Scientist: Which surface does this minibinder cover on its target, a DUF2017 family protein from Amnibacterium?

The target sequence is MRILGEFHWKGGAIERRFTGAERKMIGNLATGLAETMATAEDPEAAEDAVLLRLLPVAVPEDPEASAEFADATRERLAAAKTEGANRVVADLEAAPGGVVRLDEEAAVVWVKALGDLRIALATRVGIENVQKASSPQGLVYAWLTWLQGSLVDALDAA

The starting binder is MKEFIFTEEEKKKYPNEDELLEKALEVLREDPDNIEALDFILNLVDAYPEFKDKVEEFLEKNKGKAEEVMFKFLRYFLRRI

This is the structural model for those sequences.
């Protein structure tokens, strides 16, 4: 356990101090995710591995009917993931002294966004590379995993 | 690898969201740290609110895993929607 690292309740909100390096790392990942989600409707991005993993595609018994519904669902999910990524960036940018404070609703948004970042990182870098604890990408992935769990634990204690 | 639950080929094999949800829940039961399974379940419940009951039933049937991080979050999430 990091001595100064966990999300914790303080004064009615969940908070954590982020270093400049931590803010830059998450901010870059979140911005990249938002940029990827923005291409969700582009035919040129149809085979983007991150889009394929983060935006579920149903294979219906009636392709025409389900394709229409799946397209609407996919667009809504892409918008929600974009909003989540943008929220993380905004919270980090607004954090006084690097201290992010989240109410429960914002914390849920953050948990989901951290999951999206983990999937996006693993997809872009390769699952083998993120599973190697000694690699730089493996350290980032492990840190995101721990950070997400810290936030979930805070929510569960509420 | 347990962290990614669906290949593109697997998505083509499952004809509807009910079957995809059941597969994702099975993966999460066997691999409670599977972030892709969690993300997929959350996405489906967001898209299809009727799936909430199926996920609640899954949590009831798997109380032995209630302290796993992703099970904690899933339980918290369902309570809020």
């Amino acid at each position: 356990m990091r001595i100064l690292g966990e999300f914790h309740w303080k004064g009615g909100a969940i908070e954590r101090r982020f270093t400049g390096a931590e803010r830059k790392m998450i901010g870059n990942l979140a911005t990249g995710l938002a940029e990827t989600m923005a291409t969700a409707e582009d035919p040129e991005a149809a085979e983007d591995a991150v889009l394929l993993r983060l935006l579920p595609v149903a294979v219906p018994e009636d392709p025409e009917a389900s394709a229409e519904f799946a397209d609407a669902t996919r667009e809504r999910l892409a918008a929600a993931k974009t909003e989540g990524a943008n929220r993380v960036v905004a919270d980090l940018e607004a954090a006084p002294g690097g201290v992010v404070r989240l109410d429960e609703e914002a914390a849920v948004v953050w948990v989901k966004a951290l999951g999206d970042l983990r999937i996006a990182l693993a997809t872009r870098v390769g699952i083998e590379n993120v599973q190697k604890a000694s690699s730089p990408q493996g350290l980032v992935y492990a840190w995101l995993t721990w950070l997400q769990g810290s936030l979930v634990d805070a929510l569960d204690a509420a | 690898m347990k962290e990614f639950i669906f290949t593109e080929e697997e998505k083509k094999k499952y004809p509807n969201e009910d079957e995809l949800l059941e597969k994702a829940l099975e993966v999460l039961r066997e691999d409670p740290d599977n972030i892709e399974a969690l993300d997929f379940i959350l996405n489906l419940v967001d898209a299809y609110p009727e799936f909430k009951d199926k996920v609640e039933e899954f949590l009831e049937k798997n109380k032995g895993k209630a302290e796993e991080v992703m099970f904690k979050f899933l339980r918290y999430f369902l309570r809020r929607i």

Colleague: It covers several target helices and the loop from P56 to P60. Nonpolar patches around I119 and V152 lie among charged residues such as R53, K112 and D156. All structures and outcomes here come from comparing computed predictions, with nothing measured.

Scientist: The first trial makes the binder substitutions P15G, L42D and V69E. What happens?

Colleague: Loop residue P15 grazes target V59 and P60, L42 in helix 2 brushes target K112, and V69 in helix 4 rests on target G149 and V152. The modelled interaction gets stronger, and this becomes the working design, the basis for comparison. The pose shifts: D42 forms a salt bridge with target K112, E69 has no steady partner, and binder F4 settles on target I119 and T123. The charge pairing and new packing may help, though no substitution is isolated.

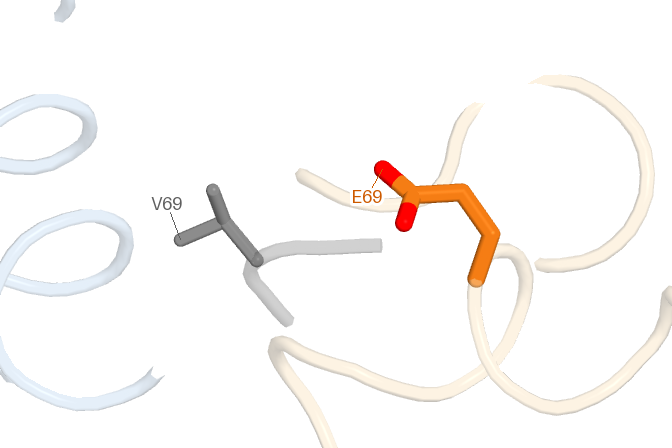
V69E, with the old binder laid onto the new pose, the old side chain gray and the new orange; target residues, elsewhere blue, are too distant to draw. The close-ups each come from a single predicted structure, whose polar contacts are dashed; only those that persist from model to model count as bonds in the text.

Scientist: What about K11I, E17P, Y48K and F73H?

Colleague: Loop residue K11 hydrogen-bonds to the backbone of target R53, while E17 in helix 1, Y48 in a loop and F73 in helix 4 touch target V59, F69 and the G149/V152 patch, respectively. This set strengthens the modelled interaction and is carried forward. I11 lies against target L52 and R53, P17 meets A58, K48 keeps F69, and H73 keeps only V152. Nonpolar packing by I11 plausibly contributes, but the credit belongs to the group.

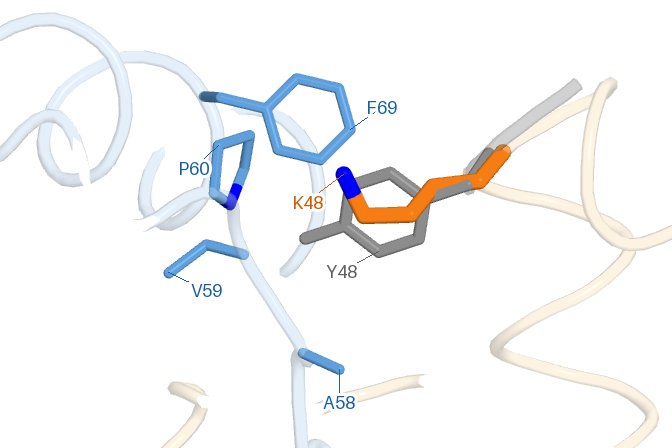
Y48K with target A58, V59, P60 and F69.

Scientist: And F4R alone?

Colleague: F4, in the binder's opening loop, nestles against target R53, I119, A122, T123 and I127. With arginine, the modelled interaction gets much weaker. Only the R53 contact remains, so the likely cost is lost hydrophobic packing plus repulsion between positive charges.

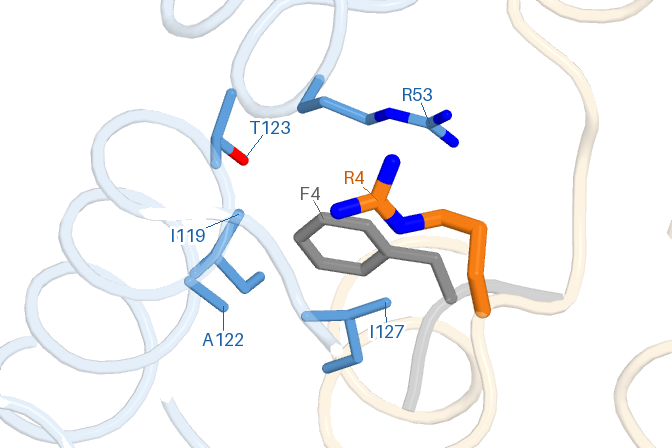
F4R with target R53, I119, A122, T123 and I127.

Scientist: How does I35L fare?

Colleague: I35, in helix 2, sits against target G115, R118 and I119. Leucine weakens the modelled interaction. Its partners are the same, so the contacts don't explain why; isoleucine's branching may fit better.

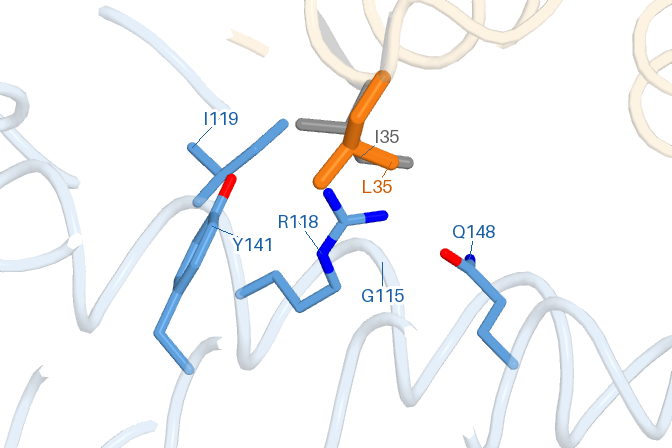
I35L beside target G115, R118 and I119.

Scientist: What comes of M1D, D42K and A47L?

Colleague: The backbone of M1 hydrogen-bonds to target Q131, D42 pairs with target K112, and A47 in helix 2 skims target F69, T73 and R76. The modelled interaction becomes far weaker. No reliable pose emerges, so new contacts can't be read, though a lysine facing target K112 could well be repelled.

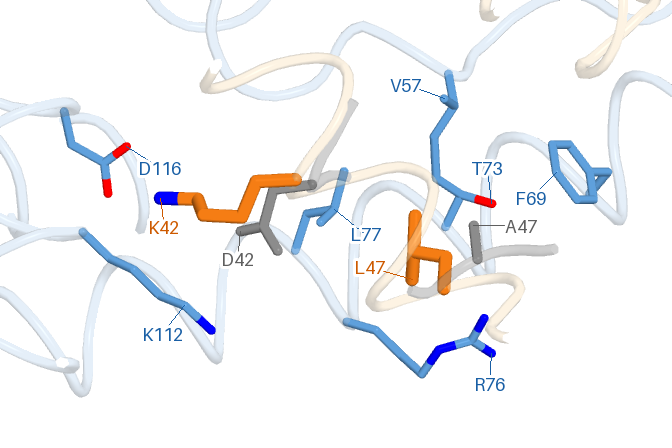
A47L and D42K with target F69, T73, R76 and K112.

Scientist: What do M1N, N43M and K48Y do?

Colleague: M1 bonds to target Q131, N43 in helix 2 hydrogen-bonds to the backbone of target L54, and K48 touches target F69. The result is a weaker modelled interaction. N1 has no steady contact, M43 leans on target L54, P56 and K81, and Y48 keeps F69. Lost hydrogen bonds may outweigh the added packing.

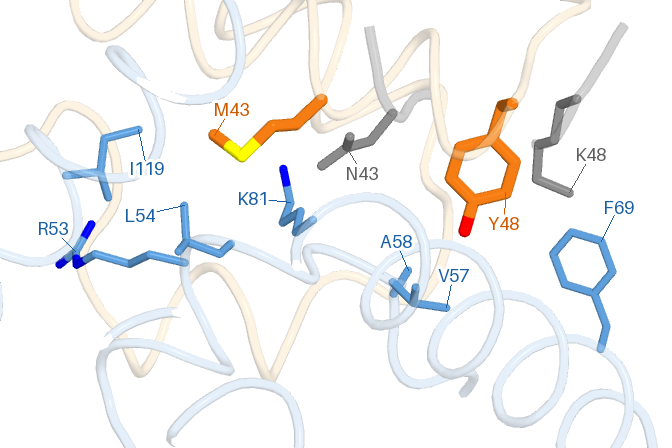
N43M and K48Y with target L54, F69 and K81.

Scientist: Suppose the trial combines K2Y, Y14M, I35Q and D42Q?

Colleague: In the opening loop, K2 grazes target Q131 and Y14 covers target V57 and V59; I35 sits by target I119, and D42 pairs with K112. The modelled interaction weakens sharply. The binder takes a different pose, with Y2 on target E83 and V109, Q35 bonded to target Q148, and M14 and Q42 making only glancing contact. Losing both aromatic packing and a salt bridge may undermine the earlier arrangement.

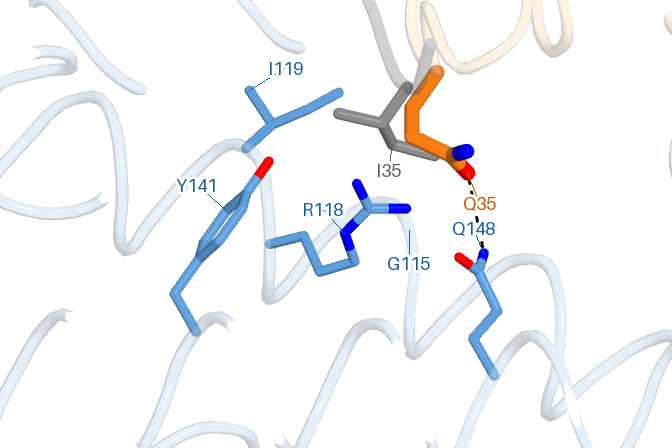
I35Q with target G115, I119 and Q148.

Scientist: And I11L, I35L and D42M together?

Colleague: I11 touches target L52 and R53, I35 the target's G115 to I119 stretch, and D42 target K112. Here the modelled interaction gets much weaker. Both leucines keep those partners, but M42 lies against K112 without a salt bridge. Since I35L alone costs less, the missing charge is a reasonable suspect, although I11L could contribute.

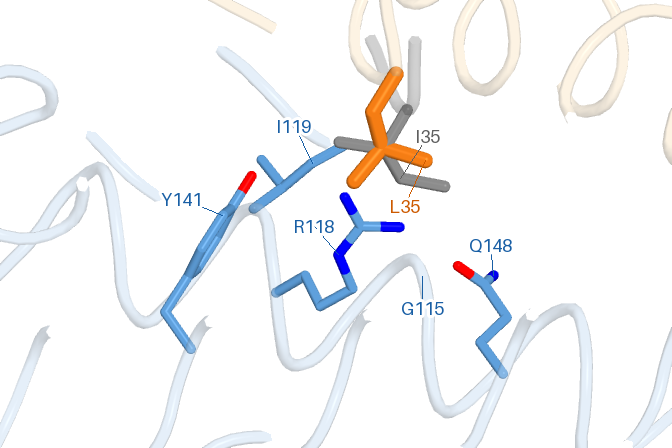
I35L among target G115, R118 and I119.

Scientist: What follows from F4E, I11E and D46Q?

Colleague: F4 covers the target patch around A122, I11 meets target L52 and R53, and D46 in helix 2 pairs with target R76. A far weaker modelled interaction follows. E4 forms a salt bridge with target R53 but leaves the patch, E11 loses steady contact, and Q46 trades its salt bridge for a backbone hydrogen bond and contact with target L77. The new charge pair apparently cannot replace what is lost.

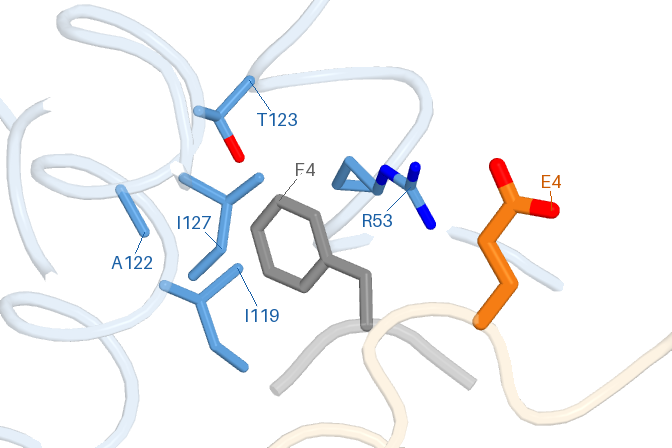
F4E with target R53, A122, T123 and I127.

Scientist: What about H73F by itself?

Colleague: H73 touches target V152. Phenylalanine makes the modelled interaction stronger and joins the working design. It reaches target Q148 as well as V152, and its larger, nonpolar ring probably suits that surface. This suggests the second trial gains despite F73H.

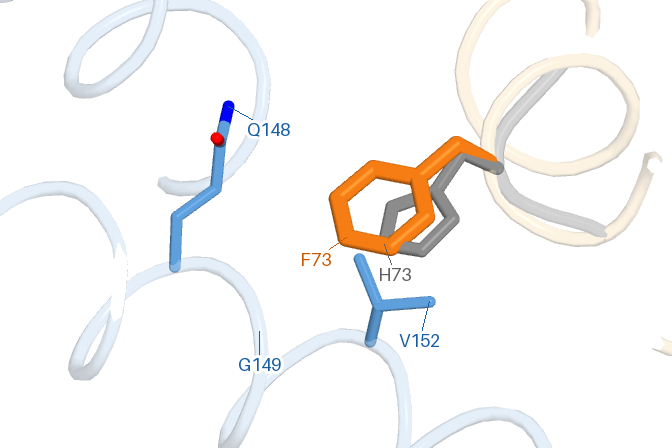
H73F with target Q148, G149 and V152.

Scientist: How does G64D compare?

Colleague: G64 lies in a binder loop with no steady target contact. The modelled interaction gets weaker. Aspartate has no partner either, so direct contacts offer no explanation; the loop may need glycine's backbone freedom.

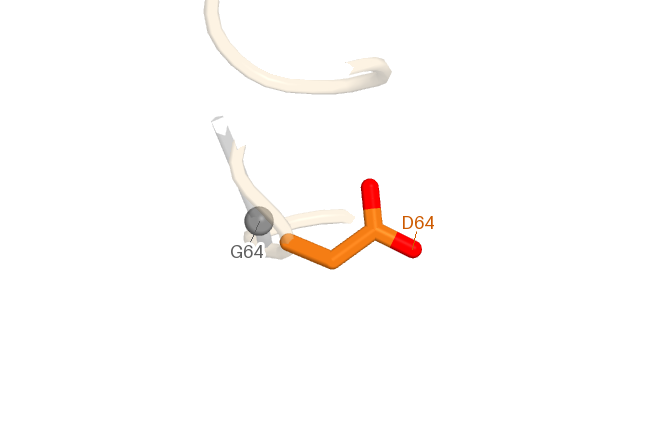
G64D, with no target residue near enough to draw.

Scientist: And Y14P?

Colleague: Y14 now hydrogen-bonds to the backbone of target L52 and lies across P56, V57 and A58. Proline leaves the modelled interaction weaker. It merely skirts target V59, P60 and E61, presumably because it lacks tyrosine's reach and hydroxyl group.

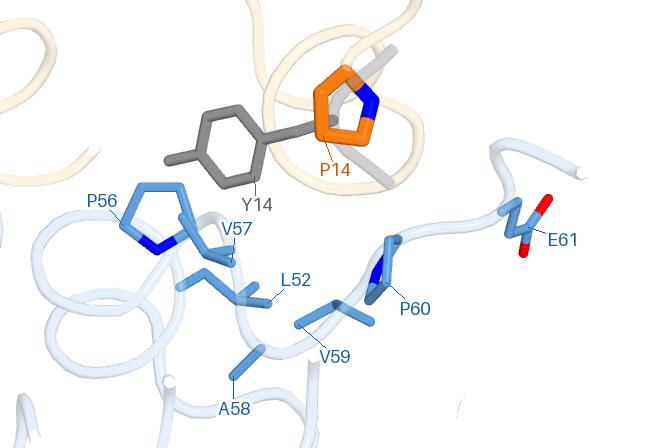
Y14P with target L52 and P56 through E61.

Scientist: What happens with F4E, F6D, P17W and Y76S?

Colleague: F4 occupies its target patch, loop residue F6 makes a backbone hydrogen bond to target R53, and P17 touches target A58 and P60. Y76, in helix 4, both packs against and hydrogen-bonds to target L155 and D156. Together the substitutions greatly weaken the modelled interaction. The pose shifts, E4 and D6 disengage, W17 meets target F69 and A72, and S76 touches only target V152. Removing aromatic anchors near both ends of the binder is a plausible cause.

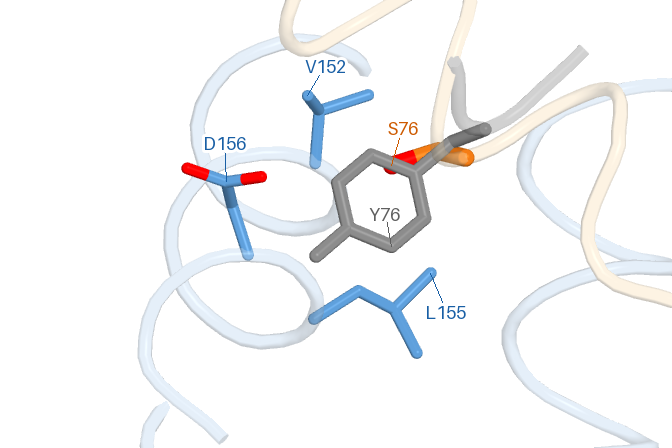
Y76S with target V152, L155 and D156.

Scientist: How about I11K, A47S and F73I?

Colleague: I11 rests on target A49, L52 and R53, A47 skims the target helix around T73, and F73 covers target Q148 and V152. The modelled interaction comes out weaker. K11 bonds to the backbone of target R53 and meets P56 but leaves A49 and L52. S47 stays peripheral, and I73 hardly reaches target V152. Reduced nonpolar packing at binder positions 11 and 73 would fit the earlier trials.

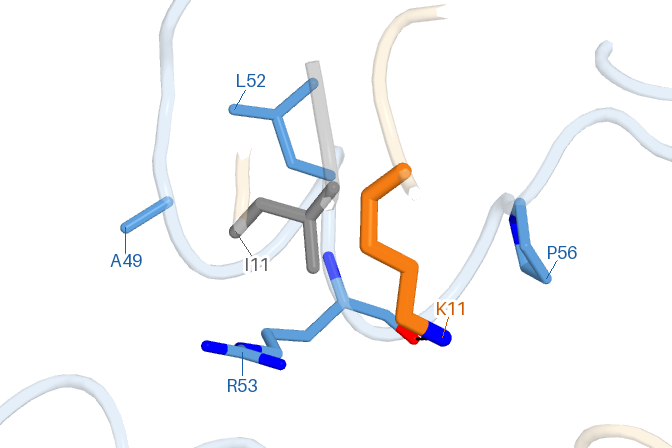
I11K with target A49, L52, R53 and P56.

Scientist: What of F4I, F40Y, K72R and Y76R?

Colleague: F4 touches target R53, A122, T123 and I127, and F40 in helix 2 meets target P56. In helix 4, K72 pairs with target D153 and Y76 holds target L155 and D156. The modelled interaction is much weaker. Y40 and R72 keep their partners, but I4 loses target A122 and T123, and R76 exchanges tyrosine's hydrogen bonds for a salt bridge to D156. Either lost ring could be responsible.

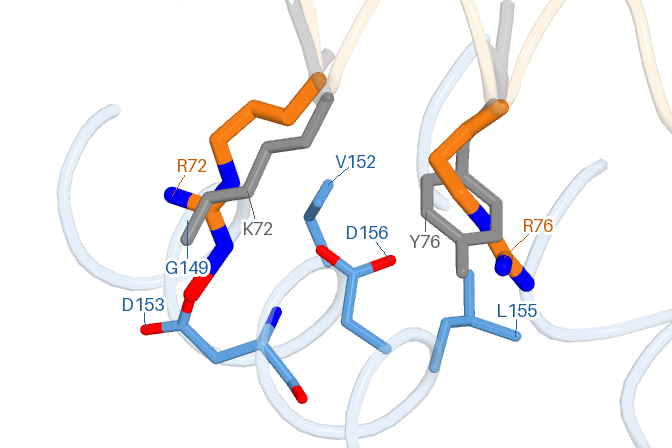
Y76R and K72R with target V152, D153, L155 and D156.

Scientist: And F6Y?

Colleague: F6 hydrogen-bonds through its backbone to target R53. Adding the hydroxyl makes the modelled interaction far weaker. That bond survives, so the local contacts don't explain the drop. Binder Y14 loses target P56 and A58, and binder K2 loses its bond to Q131, hinting at a disturbed opening loop.

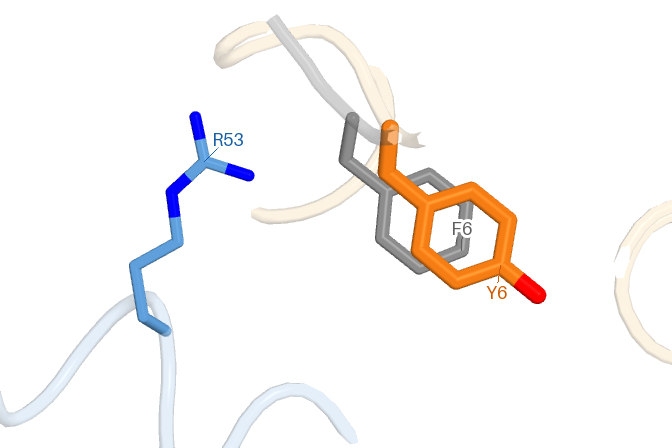
F6Y beside target R53.

Scientist: Which design comes out best overall?

Colleague: The working design from the tenth trial, whose modelled interaction is much stronger than the starting binder's. It carries K11I, P15G, E17P, L42D, Y48K and V69E, with F73 restored.

Its sequence is MKEFIFTEEEIKKYGNPDELLEKALEVLREDPDNIEALDFIDNLVDAKPEFKDKVEEFLEKNKGKAEEEMFKFLRYFLRRI

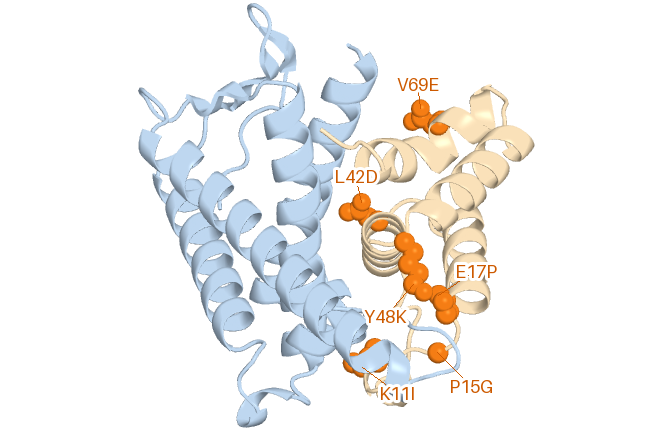
The final complex, with the target pale blue, the binder pale orange and side chains that differ from the start as orange spheres.

Scientist: So what does this target want from a binder?

Colleague: The predictions favor well-fitted nonpolar and aromatic side chains. Single substitutions support binder F4 on the target's A122, T123 and I127 patch, Y14 along the target's P56 loop, I35 against target I119, and F73 on target V152. Combined trials suggest, less firmly, isoleucine at binder position 11 by target L52, aspartate at 42 facing target K112, and tyrosine at 76 by target L155 and D156.

They disfavor charge at binder position 4 and, in combinations, giving up the acid at 42. They also favor keeping binder F6 and G64: even a conservative substitution, or one away from the interface, can weaken the modelled interaction.